# Substitutions in a minibinder against an HK97 gp10 family phage protein

The target is a phage protein of the HK97 gp10 family from Actinomycetes, possibly a single domain of it.

Target sequence: MDLVQFSEKMRRAANKINGSMLDAVTDYAQTLEGEIKARQGHEPAPNVITGDYQGSWSHNATQAGETVEAVVGTNKPQARRLEFGFVGPDRLGRVYHQQPRPHVAPAIEATTSAWGKTWEGVVVDALK

Starting binder: MYRPRRRIRFNDDDDDDRLNFYYVLSFDLIKEVEIEEEPDGIRVRFFASGDDYYPAEIIVPLDR

Structure prediction before any mutation:
Amino acid sequence: MDLVQFSEKMRRAANKINGSMLDAVTDYAQTLEGEIKARQGHEPAPNVITGDYQGSWSHNATQAGETVEAVVGTNKPQARRLEFGFVGPDRLGRVYHQQPRPHVAPAIEATTSAWGKTWEGVVVDALK
Amino acid sequence: MYRPRRRIRFNDDDDDDRLNFYYVLSFDLIKEVEIEEEPDGIRVRFFASGDDYYPAEIIVPLDR
Repeated sequence: MDLVQFSEKMRRAANKINGSMLDAVTDYAQTLEGEIKARQGHEPAPNVITGDYQGSWSHNATQAGETVEAVVGTNKPQARRLEFGFVGPDRLGRVYHQQPRPHVAPAIEATTSAWGKTWEGVVVDALK
Repeated sequence: MYRPRRRIRFNDDDDDDRLNFYYVLSFDLIKEVEIEEEPDGIRVRFFASGDDYYPAEIIVPLDR
């Protein structure tokens, strides 16, 4: 294979990578959502009582032009206080302390290698 | 490894239809392929926006 043919093969690989990006990113977002949920019920992450908070986590990924964007999140207002803790007055003016129950940051860290593996697979497949 | 732009976002609204706490990852598509011959092989770099800090890179040995 000469250098011109090799260059054309690599440009086709780039196109294949781009064609696979949305699916790869969606797969990672799903994995991250799953990890955020799976940590709940195990210290230090939040307890699972009804499952409403746990089940409120969702993901999506979209492509707009030349960017793919994944979002993993919850609509529940307690999420920030659960992750980072809280100190402040309650409705009766008493000082309330809530210890952090980290579950999002640890899940992000724990799933970084999963993204690396997904990305490697995309590149390898594009080069076949 | 492709390293995306990452951010954590909050909304303080009481609107149940909107995400309150969410993590955002942004990945730019590959726009440019750079190929350089090296003494030990061929270096291929896939650039997302011409921005060097997010390359994908492969080194192909000259065995063939």

All structures and binding effects described here are computed, and none is measured.

1. R7->L + L29->S. Binder R7 has no stable target contact, while loop residue L29 lies against target N18, M21 and E66. The predicted effect on affinity is strongly detrimental. L7 is also out of contact, and S29 hydrogen-bonds to the target's E66 backbone but leaves N18 and M21. Serine is probably too small to cover this patch, although R7->L may contribute.

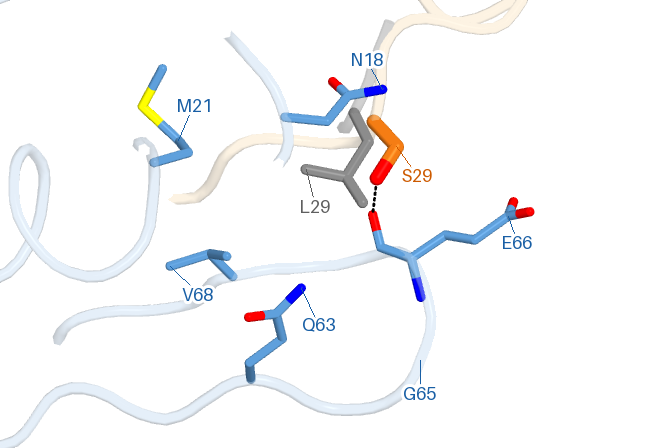
L29->S near target N18, M21 and E66, with the old side chain gray, the new one orange and target residues blue. In every panel, a dashed line is a polar contact in that particular model; a bond that most other predictions lack is treated as absent in the text.

2. L19->I + L25->H. Binder L19, in a loop, touches target G73 and T74; L25, in the second strand, meets target Y28 and pairs its backbone with A70. The variant is predicted to bind much worse than the incumbent. I19 only grazes the target, while H25 keeps the leucine's contacts. Either branching at 19 or a polar ring in a hydrophobic setting at 25 could be responsible.

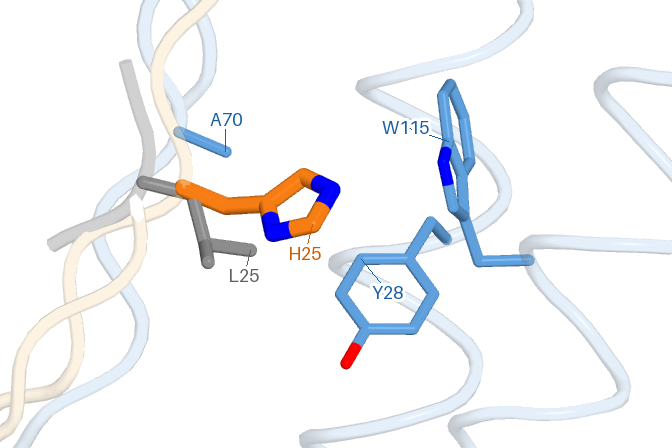
L25->H with target Y28, A70 and W115.

3. L19->Y + L25->M. The same binder leucines are replaced, one beside target G73 and T74, the other beside Y28 and A70. Predicted affinity is improved, and this candidate becomes the incumbent. Y19 keeps the old contacts, extends to target V71 and hydrogen-bonds to S58, while M25 preserves the leucine's contacts. A ring with a hydroxyl plausibly suits this partly polar sheet surface, though neither substitution is tested alone.

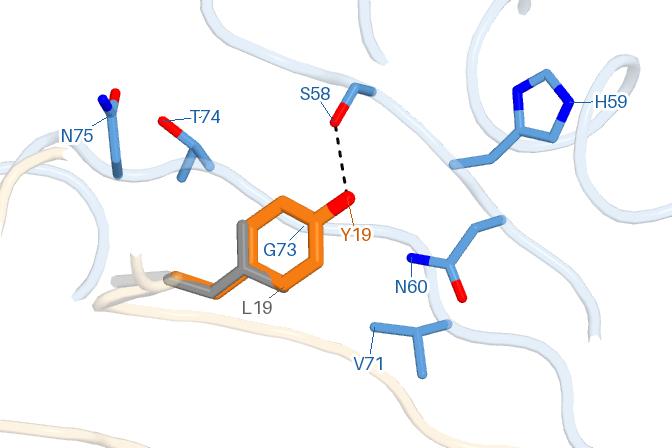
L19->Y with target S58, V71, G73 and T74.

4. Y2->P + Y23->F. Near the binder's N terminus, Y2 contacts target M21, W115 and W119; in the second strand, Y23 contacts target L32 and I108 and pairs with V72. The pair seems to hurt modelled binding severely. F23 retains the tyrosine's contacts, but P2 touches only W119, without the former backbone hydrogen bond to W115. Loss of an aromatic ring among the target's tryptophans is the likelier cause.

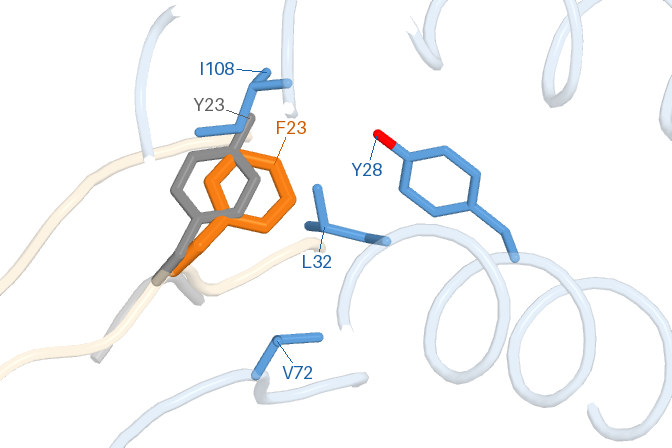
Y23->F with target Y28, L32, V72 and I108.

5. Y2->P + K31->T. Binder Y2 sits against target M21, W115 and W119, and K31, in the third strand, forms a salt bridge with target E66. A large detrimental effect on affinity is expected. T31 touches E66 without the charge pairing. P2 keeps W119 and, this time, the backbone bond to W115, but again loses M21. The repeated decline points toward the proline without isolating it.

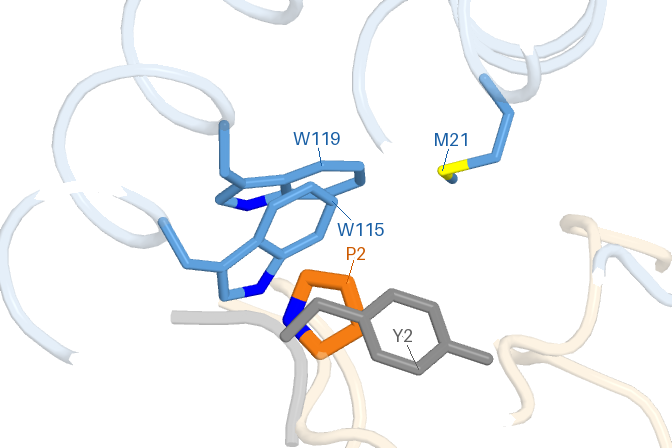
Y2->P with target M21, W115 and W119.

6. M1->F + F27->I. Binder M1 rests on target helix residues T112, W115 and G116, and F27, in the second strand, on target V25 and W115. This variant is predicted to bind far less well. F1 shifts to target W119 and E120, while I27 keeps its predecessor's contacts and adds target M21. Binder Y2 loses target M21 and W115, suggesting that the N terminus is dislodged.

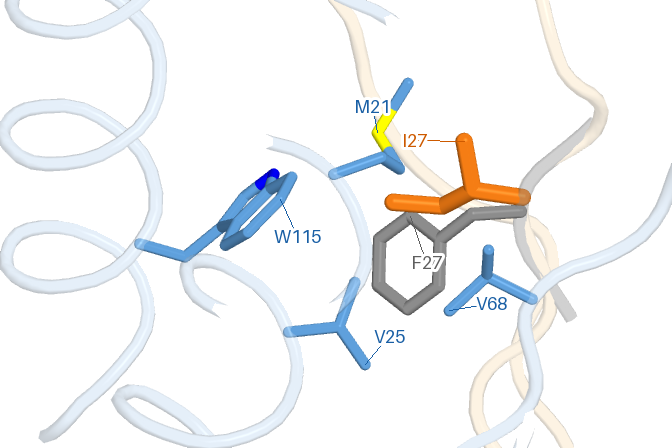
F27->I with target M21, V25, V68 and W115.

7. F10->E + D28->Q. Binder F10, in the first strand, covers target R80 and F84, and D28 hydrogen-bonds to target T67. Computed affinity is greatly reduced. Q28 keeps the bond to T67; E10 forms a salt bridge with R80 but gives up F84. An exposed charge pair may be poor compensation for aromatic packing.

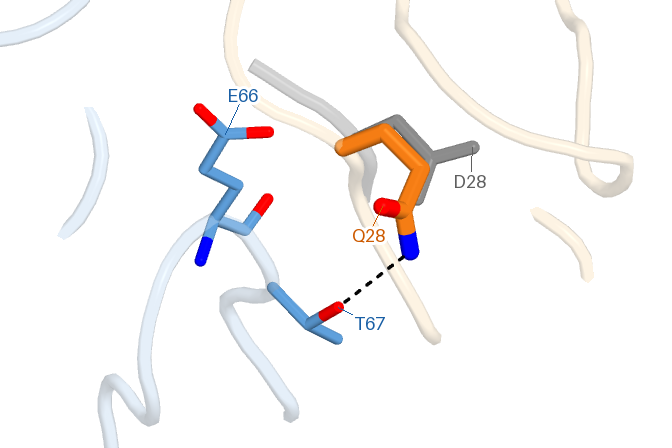
D28->Q with target E66 and T67.

8. Y19->L + F21->E. Binder Y19 spans target S58, V71, G73 and T74, while second-strand F21 nestles among target W57, A79, R80, E83, F84 and V104. These substitutions seem to do great harm to predicted binding. L19 now touches only P77, E21 scarcely reaches T74, and binder residues 20 and 21 lose their backbone pairing with T74. The reversion at 19 likely costs something, but a carboxylate is a particularly poor match for a largely hydrophobic pocket containing E83.

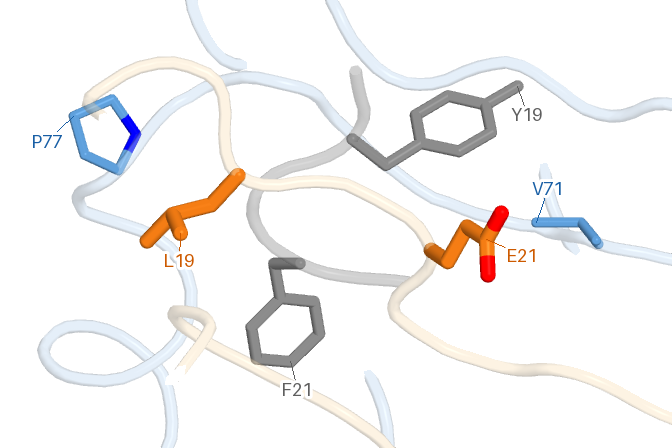
F21->E and Y19->L with target V71 and P77, the old binder superposed on the new pose.

9. M1->L + Y23->M. Binder M1 contacts target T112, W115 and G116, and Y23 contacts target L32 and I108. The expected effect on affinity is detrimental. L1 retains only G116, whereas M23 keeps the tyrosine's partners. Reduced coverage of the target helix is one possible cause, and replacing a rigid ring with a flexible chain is another.

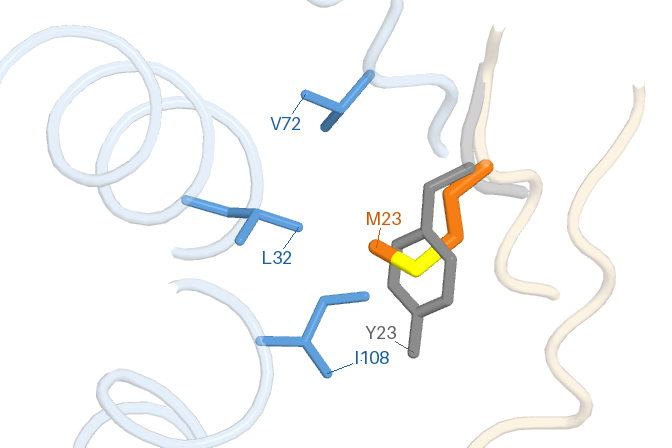
Y23->M with target L32, V72 and I108.

10. R18->E + A56->S. Binder R18, in a loop, only brushes target N75, and A56, in the fifth strand, touches target V123. The variant is expected to bind the target much more weakly. E18 remains peripheral, S56 meets target W119 instead of V123, and binder Y2 loses target M21 and W115. A hydroxyl may be unwelcome on this nonpolar surface, but the charge reversal cannot be excluded.

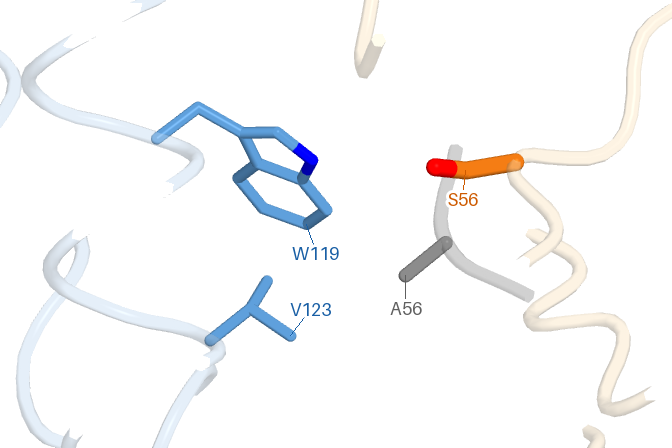
A56->S with target W119 and V123.

11. F27->K + F46->N. Binder F27 lies against target V25 and W115, and F46, in the fourth strand, against target helix residues A13, A14 and I17. Modelled affinity falls sharply. K27 keeps the old contacts and adds target M21, but N46 has no stable partner. A charge among hydrophobic residues and an uncovered helix face could both be costly.

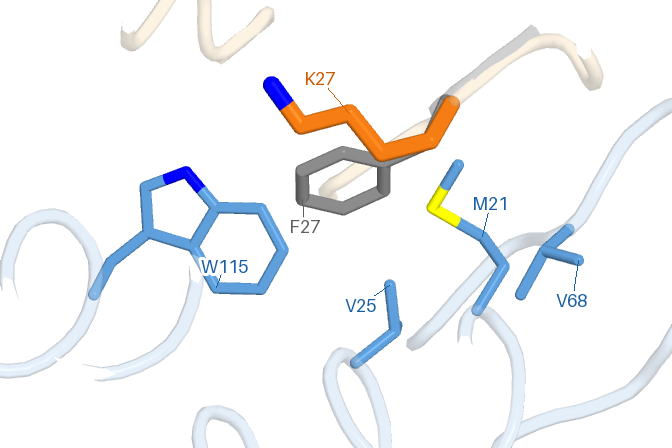
F27->K with target M21, V25, V68 and W115.

12. F10->W + M25->Y. Binder F10 touches target R80 and F84, and M25 touches target Y28. The pair is predicted to hurt binding. W10 keeps both partners, while Y25 adds packing against target V25, A29 and A70 and hydrogen bonds to the V25 and A29 backbone. These gains do not explain the decline, although binder Y2 does lose target W115.

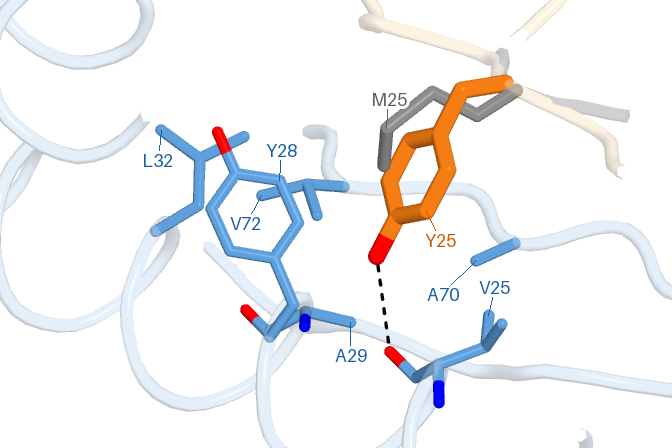
M25->Y with target V25, Y28, A29, L32, A70 and V72.

13. F21->M + F46->W. Binder F21 fills the pocket lined by target W57, F84 and V104, and F46 covers target A13, A14 and I17. No appreciable effect on affinity is expected, and the incumbent stays. Binder M21 remains in the pocket but loses W57 and F84; W46 adds target M10 and L127 and hydrogen-bonds to the M10 backbone. Both substitutions may be tolerated as large hydrophobic residues, or a gain may offset a loss.

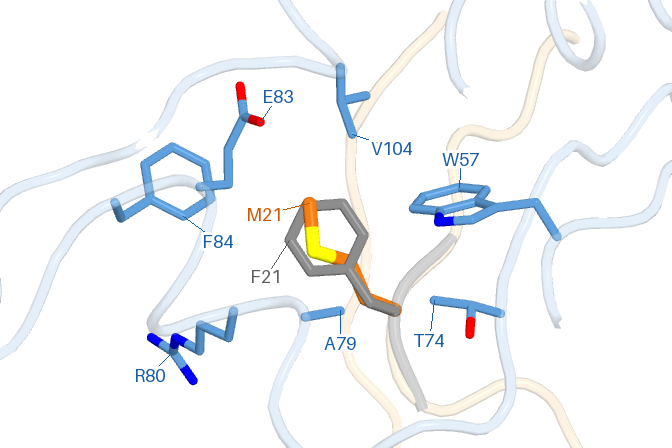
F21->M with target W57, A79, R80, E83, F84 and V104.

14. D28->N + V44->N. Binder D28 hydrogen-bonds to target T67, and fourth-strand V44 contacts target F6 and M10. The variant is expected to bind far worse. Both asparagines keep these contacts, but N44 sets a polar amide against nonpolar side chains and is less suited to a strand than valine, making it the stronger suspect.

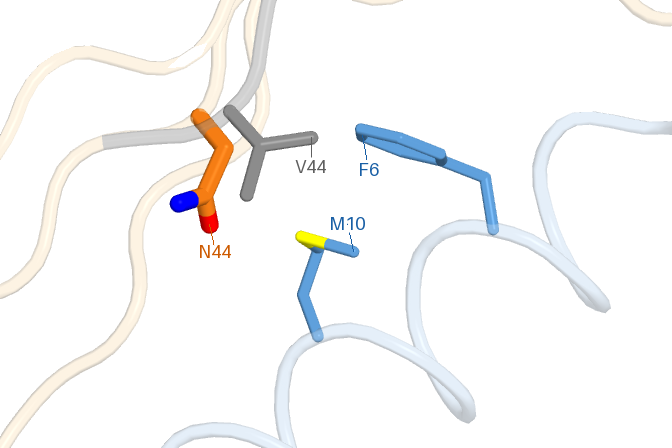
V44->N with target F6 and M10.

15. I30->Y + F46->Y. Binder loop residue I30 touches target A14 and I17, and F46 touches both as well as A13. Predicted affinity is much reduced. Y30 keeps I17 and a backbone bond to target N18 but loses A14. Y46 hydrogen-bonds to the target's M10 backbone but loses A13 and I17. Neighboring tyrosines may fit this helix face poorly.

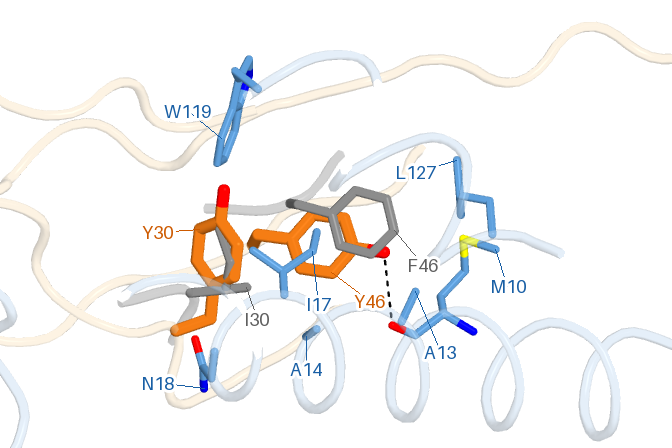
F46->Y and I30->Y with target M10, A13, A14, I17 and N18.

16. D16->Q + A56->G. Binder D16, in a loop, makes a backbone hydrogen bond to target N75, and A56 touches target V123. Modelled binding seems to suffer heavily. Q16 keeps the bond, whereas G56 has no stable contact. Glycine removes a packing methyl group and may loosen the strand; together with candidate 10, this suggests a preference for alanine.

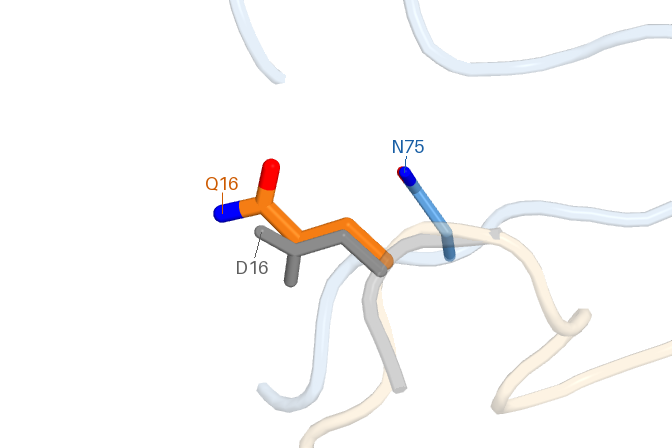
D16->Q with target N75.

17. F10->R + F46->Y. Binder F10 contacts target R80 and F84, and F46 contacts target A13, A14 and I17. The computed effect on affinity is strongly detrimental. R10 loses F84 and places a like charge beside R80. Y46 contacts target M10 and A14 but again leaves A13 and I17. Either substitution could account for the loss.

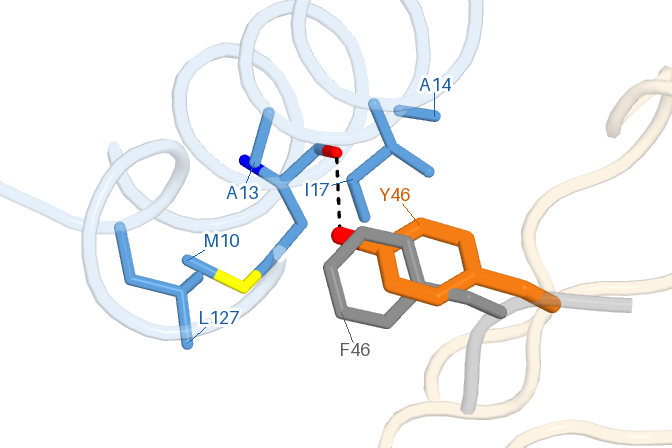
F46->Y with target M10, A13, A14, I17 and L127.

18. L29->M + K31->G. Binder L29 lies against target N18, M21 and E66, and K31 forms a salt bridge with E66. The variant is predicted to bind better and becomes the incumbent. M29 keeps the leucine's contacts and reaches target Q63. G31 gives up the salt bridge but makes a backbone hydrogen bond to target R11, and binder S49 now hydrogen-bonds to E66. Methionine's reach and glycine's backbone freedom may both help.

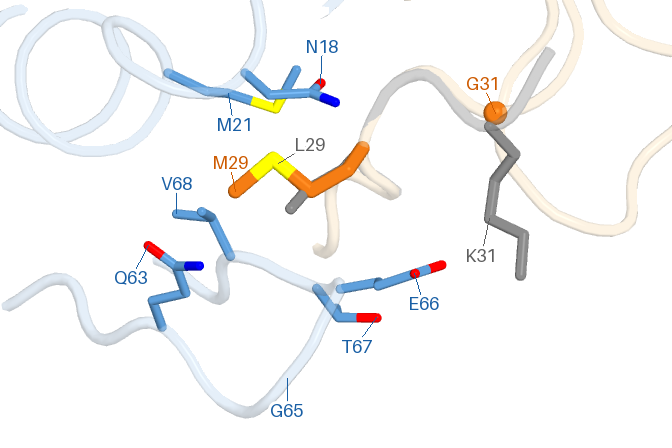
L29->M and K31->G with target N18, M21, Q63 and E66.

The best design is candidate 18, which carries L19->Y + L25->M + L29->M + K31->G. It is predicted to bind far better than the starting binder, with a confidently modelled interface.

Final binder: MYRPRRRIRFNDDDDDDRYNFYYVMSFDMIGEVEIEEEPDGIRVRFFASGDDYYPAEIIVPLDR

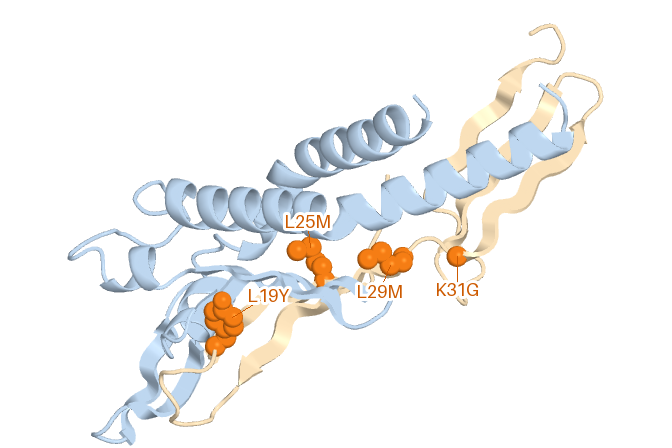
The final complex, with the target pale blue, the binder pale orange and side chains that differ from the start as orange spheres.

The predictions favor a binder that pairs its backbone, across positions 20 to 29, with the target edge from T74 to E66, and covers the surrounding helices with hydrophobic side chains. Because substitutions come in pairs, preferences at single positions remain inferences.

Along this stretch, the favored binder residues are a large hydrophobic one at 21 for the target's W57, F84 and V104 pocket, tyrosine at 23 for L32 and I108, methionine at 25 for Y28, and phenylalanine at 27 for V25 and W115. Tyrosine at 19 reaches target S58, methionine at 29 covers target N18 and M21, and glycine at 31 accompanies a backbone bond to target R11.

Elsewhere, the predictions favor keeping binder M1 and Y2 by target W115, F10 by F84, and A56 by V123. Binder I30, V44 and F46 cover the target helix from F6 to I17, with tryptophan a possible alternative at 46. The substitutions to avoid are charged or small polar residues at these hydrophobic sites, proline at 2, tyrosine at 46 and glycine at 56. The salt bridge to target E66 appears dispensable, and added contacts alone do not ensure better predicted binding.